# A nanobody against a ParB/Sulfiredoxin domain

The target was a ParB/Sulfiredoxin domain-containing protein from Cyanobacteriota, possibly one domain of a longer chain.

Target sequence: MDIETVPVKMSDIRIPKRSELNELKIRALENSPNSLSSLLHDKKEPIVLYRGTRPYEICNGRHRIYLAAQQGIKVIPAGFN

Starting nanobody, 121 residues: QVQLVESGGALVQPGGSLRLSCAASGFTDDAYIIRWYRQAPGKEREWVAYIIPANDLKSYEDSVKGRFTISRDDARNTVYLQMNSLKPEDTAVYYCAKIELAGGGRVLRSWGQGTQVTVSS

Modelled complex:
């Protein structure tokens, strides 16, 4: 059974700076045959945020969230840890 | 107080089509998911498709990809599930739910009462 995600505003997430990220992983996502929208909804690798932080810190999906912010995506599906 | 009303369920032959509607009142926030679920007799409820209207982002369960299409009509606050190429295994009660994150980080889930879809030869 896939994890059930909930809608989270990008404005509530601490968006990582590029300097915090792995350049090879950014390149792989940019060159992916899958759209960023598809990757944000990936049930096998859901976006996961830490529940106890404000703004939310990212547990999984930092590179996808960075790229989503660059594309102006305002709401993403995420789970909480 | 969000209230959700499903409609459009019917008896259809295999290969047929149906369009389900999820009409909502009280929607005032763009940060939500509308998710369709289904539950067949004796089985667990499973999600089918959802839409995040703020970005028109959509996702589908693998068994319905290419056959079902979720869409919305902003003017009527209604989300539709177009179901094509229906199969007997699609027989279920279909529910829509609104899922949103409240200001305190709490998940709010609002459910409809369901609409029956029966696909039989």
């Amino acid at each position: 059974m896939d994890i059930e995600t909930v809608p989270v505003k990008m404005s509530d997430i601490r968006i990582p700076k590029r300097s915090e990220l792995n350049e090879l992983k950014i390149r792989a996502l940019e060159n992916s045959p899958n759209s960023l929208s598809s990757l944000l909804h990936d049930k096998k690798e859901p976006i996961v945020l830490y529940r106890g932080t404000r703004p939310y810190e990212i547990c999984n999906g930092r590179h996808r969230i960075y790229l989503a912010a660059q594309q102006g995506i305002k709401v993403i599906p995420a789970g909480f840890n | 107080q969000v209230q959700l009303v499903e409609s459009g369920g019917a008896l259809v032959q295999p290969g047929g089509s149906l369009r389900l509607s999820c009409a909502a009142s009280g929607f005032t926030d763009d940060a939500y998911i509308i998710r369709w679920y289904r539950q067949a007799p004796g089985k667990e409820r499973e999600w089918v498709a959802y839409i995040i209207p703020a970005n028109d982002l959509k996702s589908y369960e693998d068994s319905v990809k290419g056959r079902f299409t979720i869409s919305r009509d902003d003017a009527r606050n209604t989300v539709y599930l177009q179901m094509n190429s229906l199969k007997p295994e699609d027989t279920a009660v279909y529910y829509c739910a609104k899922i949103e994150l409240a200001g305190g980080g709490r998940v709010l889930r609002s459910w409809g009462q369901g609409t029956q879809v029966t696909v039989s030869s």

The target's site centred on largely nonpolar strand residues, V6 to V8 and V75 to P77, bordered by a helix carrying H41 and loops carrying E4 and R54. Both chains are numbered sequentially, without an antibody scheme, and residues belong to the binder unless assigned to the target. All structures and outcomes were computed, and nothing was measured experimentally. Each design was made from the best one so far, called the working design.

## CDR1 and CDR2

The first design combined D29F and I33M in CDR1 with N55S and K58T in CDR2. The starting nanobody could not be placed reliably on the target, so the old residues had no known partners. The computation gave weaker binding. The variant's placement was also uncertain, leaving no contacts to explain the result.

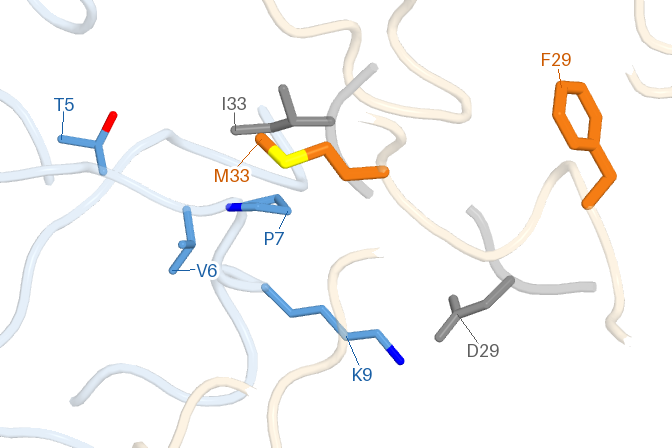
I33M and D29F near target T5, V6, P7 and K9, with old side chains gray, new ones orange and target residues blue. In every panel, a dashed line is a polar contact in that particular model; the text goes by what most predictions agree on, which may be fewer bonds.

The next design combined D29F, I33M, A54I and K58T, again with no known contacts beforehand. Relative to the start, it was predicted to be a poorer binder. It too lacked a trustworthy pose, and the start remained the working design.

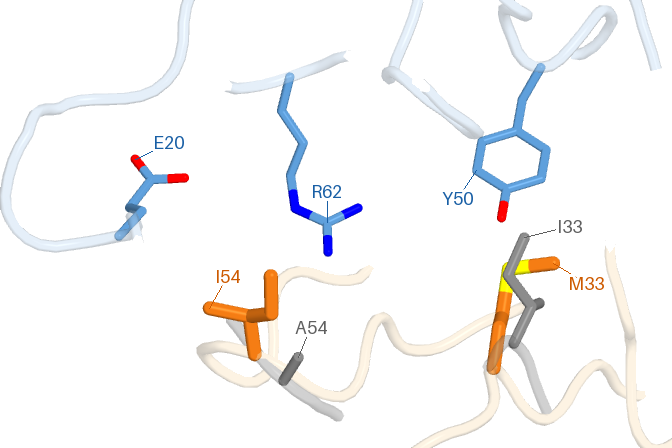
I33M and A54I with target E20, Y50 and R62, the old binder laid onto the new pose.

I33M was then tried alone. This variant was predicted to bind far more strongly and became the working design. It had a well-defined pose, with M33 against target V6 and P7. Methionine is unbranched and flexible, and probably fitted this nonpolar surface better than isoleucine, which branches next to the backbone. The accompanying substitutions had evidently masked this benefit in the earlier designs.

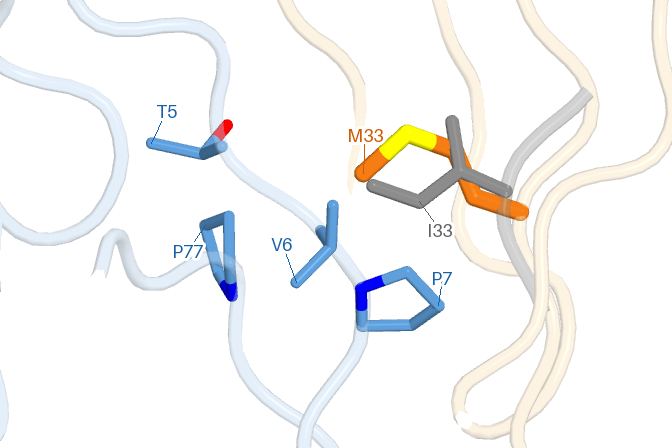
I33M beside target T5, V6, P7 and P77.

## The strand surface and the neighbouring helix

L101F enlarged a CDR3 leucine that rested on target V8 and F80. Predicted affinity declined, so leucine stayed. The phenylalanine kept target F80 but met V6 and Y56 instead of V8, while framework Y37 lost its hydrogen bond to target E4. The ring may have shifted the binder enough to disturb that bond.

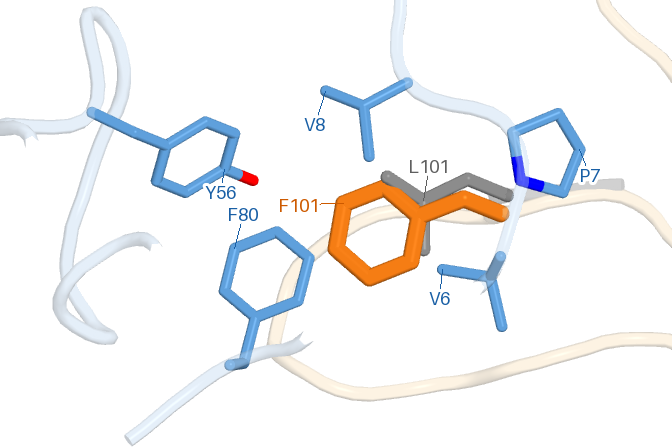
L101F among target V6, P7, V8, Y56 and F80.

K58T changed a CDR2 residue whose backbone hydrogen-bonded to target H41. Computed binding was essentially unaltered, and the substitution was not adopted. Threonine made the same bond, as one might expect when a contact uses the main chain.

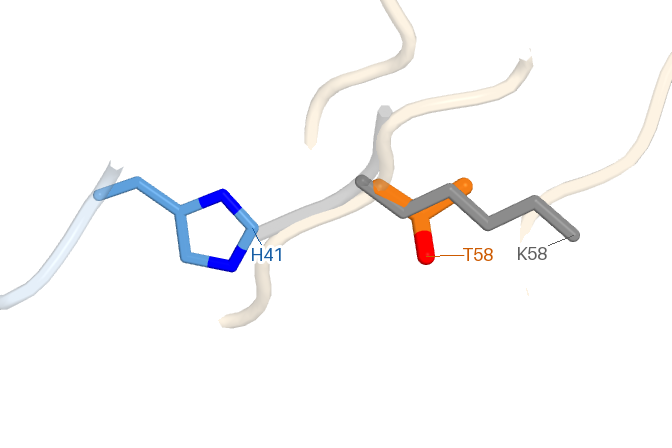
K58T beside target H41.

M33V, Y50Q, S59N and G104Y together spanned all three CDRs. M33 had lain against target V6 and P7, and Y50 against target P77 and H41, hydrogen-bonding to the latter. S59 also touched target H41, and G104 grazed target R54. The result was a far poorer predicted binder with no reliable pose. Shortening residue 33 and removing the ring at 50 plausibly stripped away central packing, though neither change was isolated.

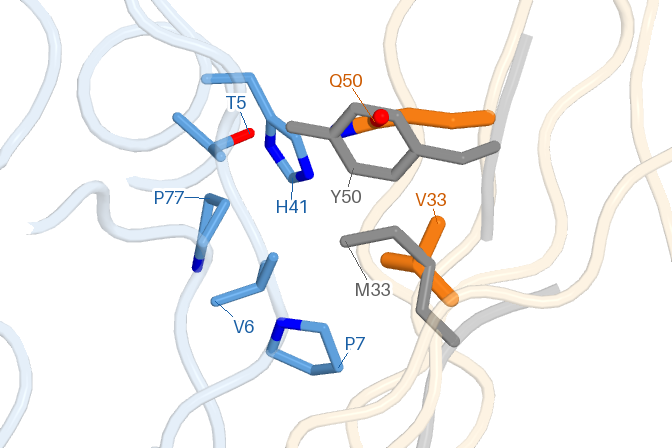
Y50Q and M33V with target T5, V6, P7, H41 and P77.

Another design joined I52L and N55Y in CDR2 to V107I and R109K in CDR3. I52 had covered target V75, I76 and P77, while N55 touched target I73 and hydrogen-bonded to the target backbone at K74 and V75. V107 met target V6, and R109 formed a salt bridge with target E4. The variant was modelled as binding less strongly than the working design, and its placement became uncertain. Tyrosine's bulk or the subtler shape changes could have been responsible.

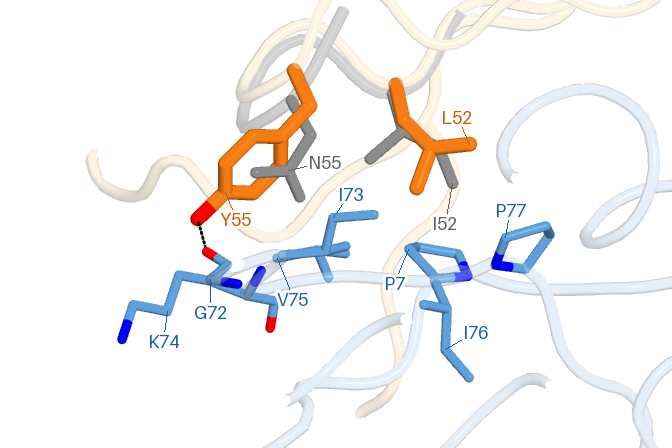
N55Y and I52L near target P7 and G72 through P77.

## Around target E4 and the strands

V107F placed an aromatic ring where valine had touched target V6. Predicted affinity fell below that of the working design. F107 reached both target V6 and E4, but Y37 lost its hydrogen bond to that glutamate. As with L101F, a larger CDR3 side chain seemed to gain contact at the expense of a polar interaction.

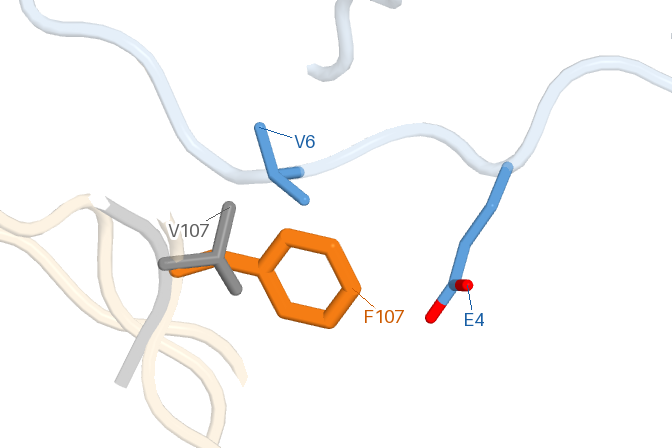
V107F beside target E4 and V6.

R35Y, Y50F, I52N and R109Q came next. R35 in CDR1 and R109 had both formed salt bridges with target E4, and R35 also hydrogen-bonded to target T5. Y50 had bonded to target H41, and I52 had covered target V75 to P77. Computed binding was far weaker, and no dependable pose remained. The design removed both positive partners of the glutamate, deleted a bonding hydroxyl and made a nonpolar contact polar, any of which could have hurt.

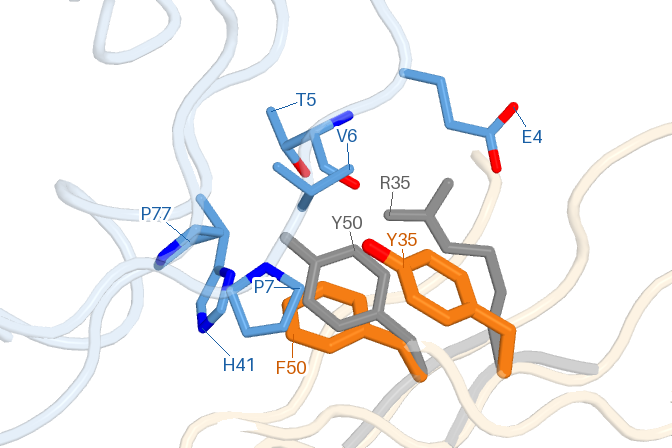
R35Y and Y50F with target E4 through P7, H41 and P77, the variant laid onto the earlier design's pose.

Y32D, A54S and K58Q altered lighter contacts. Y32 had brushed target P7, A54 had touched target V75, and the K58 backbone had bonded to target H41. Relative to the working design, this was predicted to be a far poorer binder, and it could not be placed with confidence. Putting charged or polar groups beside proline and valine may have cost them hydration without offering a partner in return.

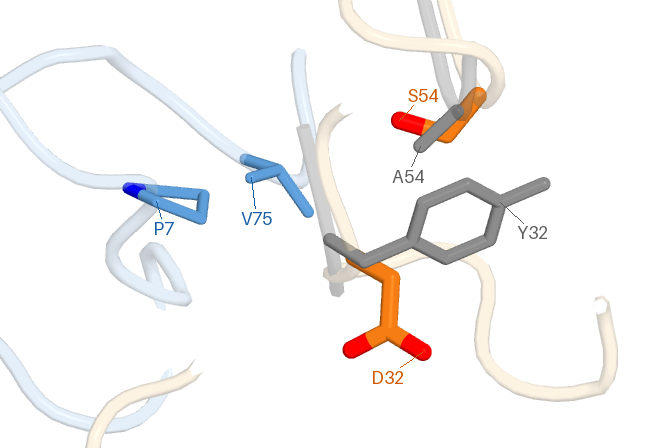
A54S and Y32D with target P7 and V75, the variant laid onto the earlier design's pose.

## The rims at target R54 and V75

N55S was combined with G103D and L108Y in CDR3. N55 had contacted target I73 and the backbone of target K74 and V75, whereas G103 and L108 had no consistent partners. The variant was predicted to bind more strongly, and all three substitutions entered the working design. S55 kept only the backbone bond to target V75, Y108 made no lasting contact, and D103 formed a salt bridge with target R54. That charge pair was a plausible source of the gain, but was not tested alone.

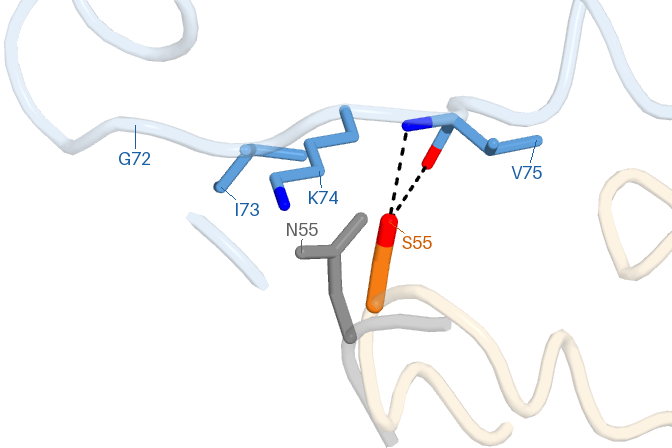
N55S beside target G72, I73, K74 and V75.

A102G removed a methyl group from a CDR3 residue with no regular target contact. Predicted affinity was about unchanged, and alanine was retained. The glycine backbone hydrogen-bonded to target R54, but binder E61 lost a salt bridge with target K43, so gain and loss may have cancelled.

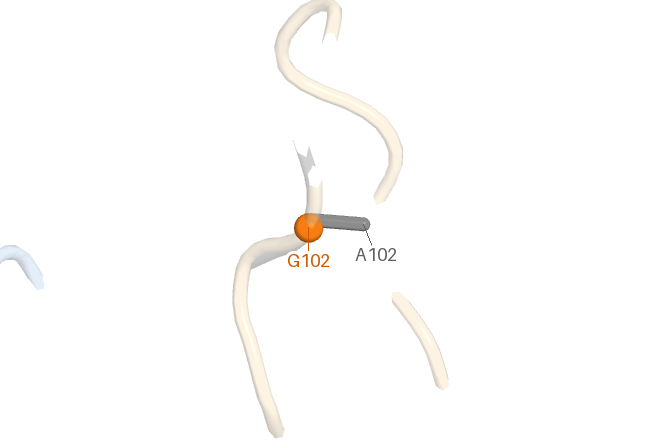
A102G, with no target residue near enough to be drawn.

R35K, I52L, S55N and G105A were tried together. R35 had engaged target E4 and T5, I52 target V75 to P77, and S55 the target V75 backbone, while G105 skimmed target Y56. The computation gave far weaker binding. K35 kept only a bond to the target T5 backbone, and L52 traded target V75 for P7. N55 regained contact with target I73 and K74, A105 met target F80, and M33 reached target P77. These additions apparently could not offset the losses, perhaps because lysine cannot reproduce arginine's broad array of hydrogen bonds.

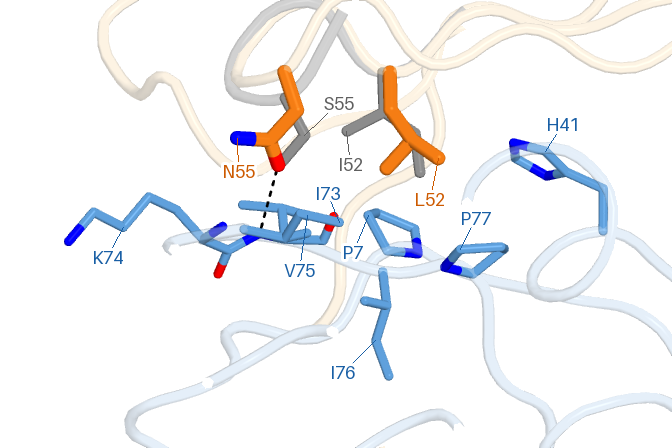
I52L and S55N with target P7, H41 and I73 through P77.

The next design carried D29S, I34M, A54I and K58T. D29 had formed a salt bridge with target K9, I34 had no stable partner, A54 now only grazed target V75, and the K58 backbone bonded to target H41. Predicted affinity improved, and all four were carried forward. I54 lay against target K74 and V75, T58 preserved the backbone bond, and neither S29 nor M34 held a contact. Fuller nonpolar packing at 54 may have outweighed the lost salt bridge, although A54I had also appeared in an earlier losing combination.

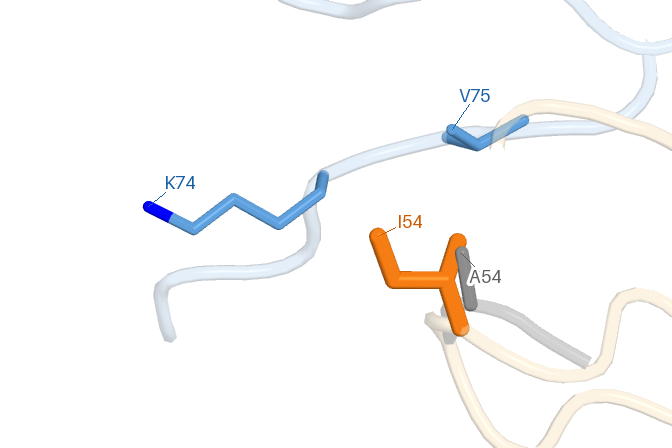
A54I beside target K74 and V75.

## The nonpolar patch around target V6 and P7

M33L replaced the methionine spanning target V6 and P7. It made a poorer predicted binder than the working design. Leucine kept only target P7, while R35 and Y37 lost packing against target E4, and L101 against target Y56. The two side chains are similarly hydrophobic, which suggested that methionine's reach and unbranched shape mattered.

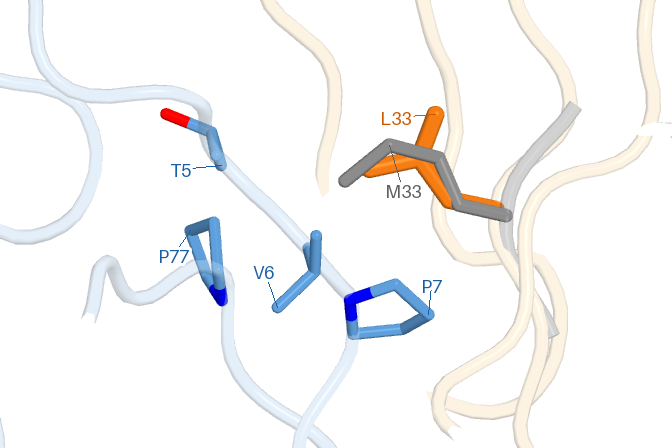
M33L beside target T5, V6, P7 and P77.

A31Q and Y32I in CDR1 were paired with L101H and G104M in CDR3. A31 had touched target K9, Y32 had brushed target P7, L101 had nestled among target V8, Y56 and F80, and G104 had no persistent contact. The variant was modelled as binding far less strongly, with no credible pose. A polar histidine probably suited that hydrophobic cluster poorly, though the other substitutions may have contributed.

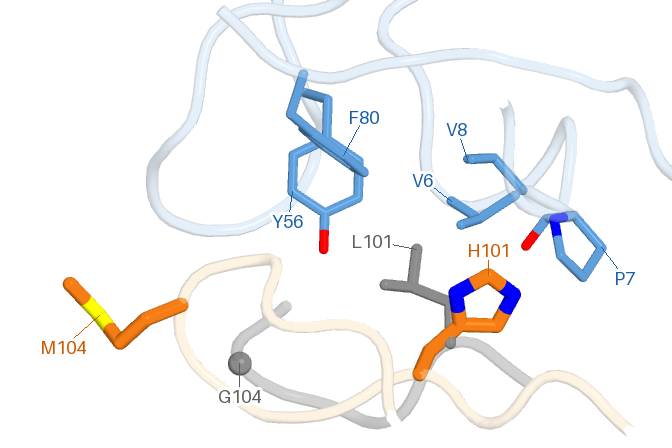
L101H and G104M with target V6 through V8, Y56 and F80, the variant laid onto the earlier design's pose.

M33I, I52L, L57F and I99E all changed nonpolar contacts. M33 and CDR3 residue I99 had shared target V6 and P7, I52 had covered target V75 to P77, and L57 had leaned on target S37 and L40 in the helix. Predicted affinity dropped steeply, and the pose became unreliable. Undoing I33M and putting a charge against the same nonpolar patch were likely causes, but their effects could not be separated from the rest.

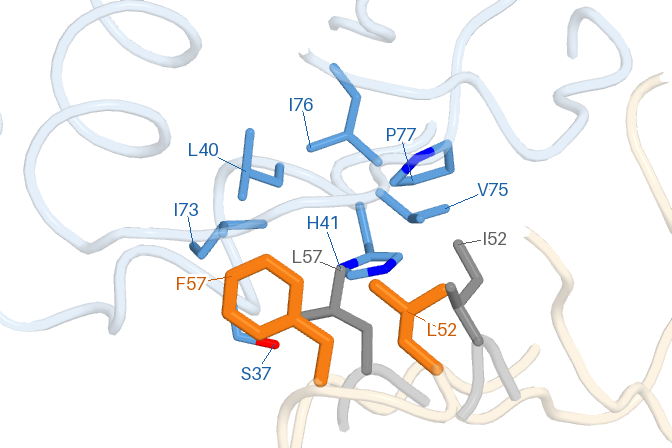
L57F and I52L with target S37, L40, H41, I73 and V75 through P77.

## The whole interface

The best design carried D29S, I33M, I34M, A54I, N55S, K58T, G103D and L108Y. It was predicted to bind far better than the start, and its interface was modelled with moderate confidence.

Final sequence: QVQLVESGGALVQPGGSLRLSCAASGFTSDAYMMRWYRQAPGKEREWVAYIIPISDLTSYEDSVKGRFTISRDDARNTVYLQMNSLKPEDTAVYYCAKIELADGGRVYRSWGQGTQVTVSS

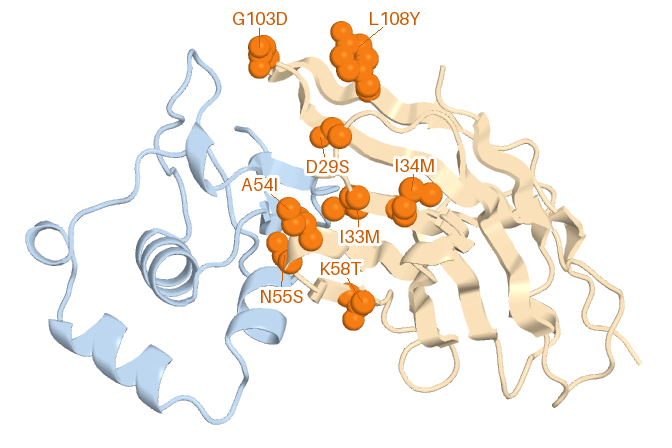
The final complex, with the target pale blue, the binder pale orange and side chains that differ from the start as orange spheres.

The predictions favored a closely fitted nonpolar centre. The clearest preference was for methionine at 33, over isoleucine or leucine, lying with I99 on target V6 and P7. Leucine at 101 and valine at 107 each fared better than phenylalanine. Isoleucines at 52 and 54 covered the target from K74 to P77, though support for them came only from combined substitutions.

Around that centre, the favored design matched the target's polar groups. R35, Y37 and R109 surrounded target E4, Y50 and the backbone of 58 bonded to target H41, and S55 bonded to the target V75 backbone. D62 and D103 paired with target K43 and R54, respectively. Positions 58 and 102 tolerated the single changes tried.

The predictions argued against branching at 33 and against CDR3 bulk that disturbed the bonds to target E4. More tentatively, they disfavored replacing R35 or I52, and placing polar or charged side chains against the target's nonpolar strand surface.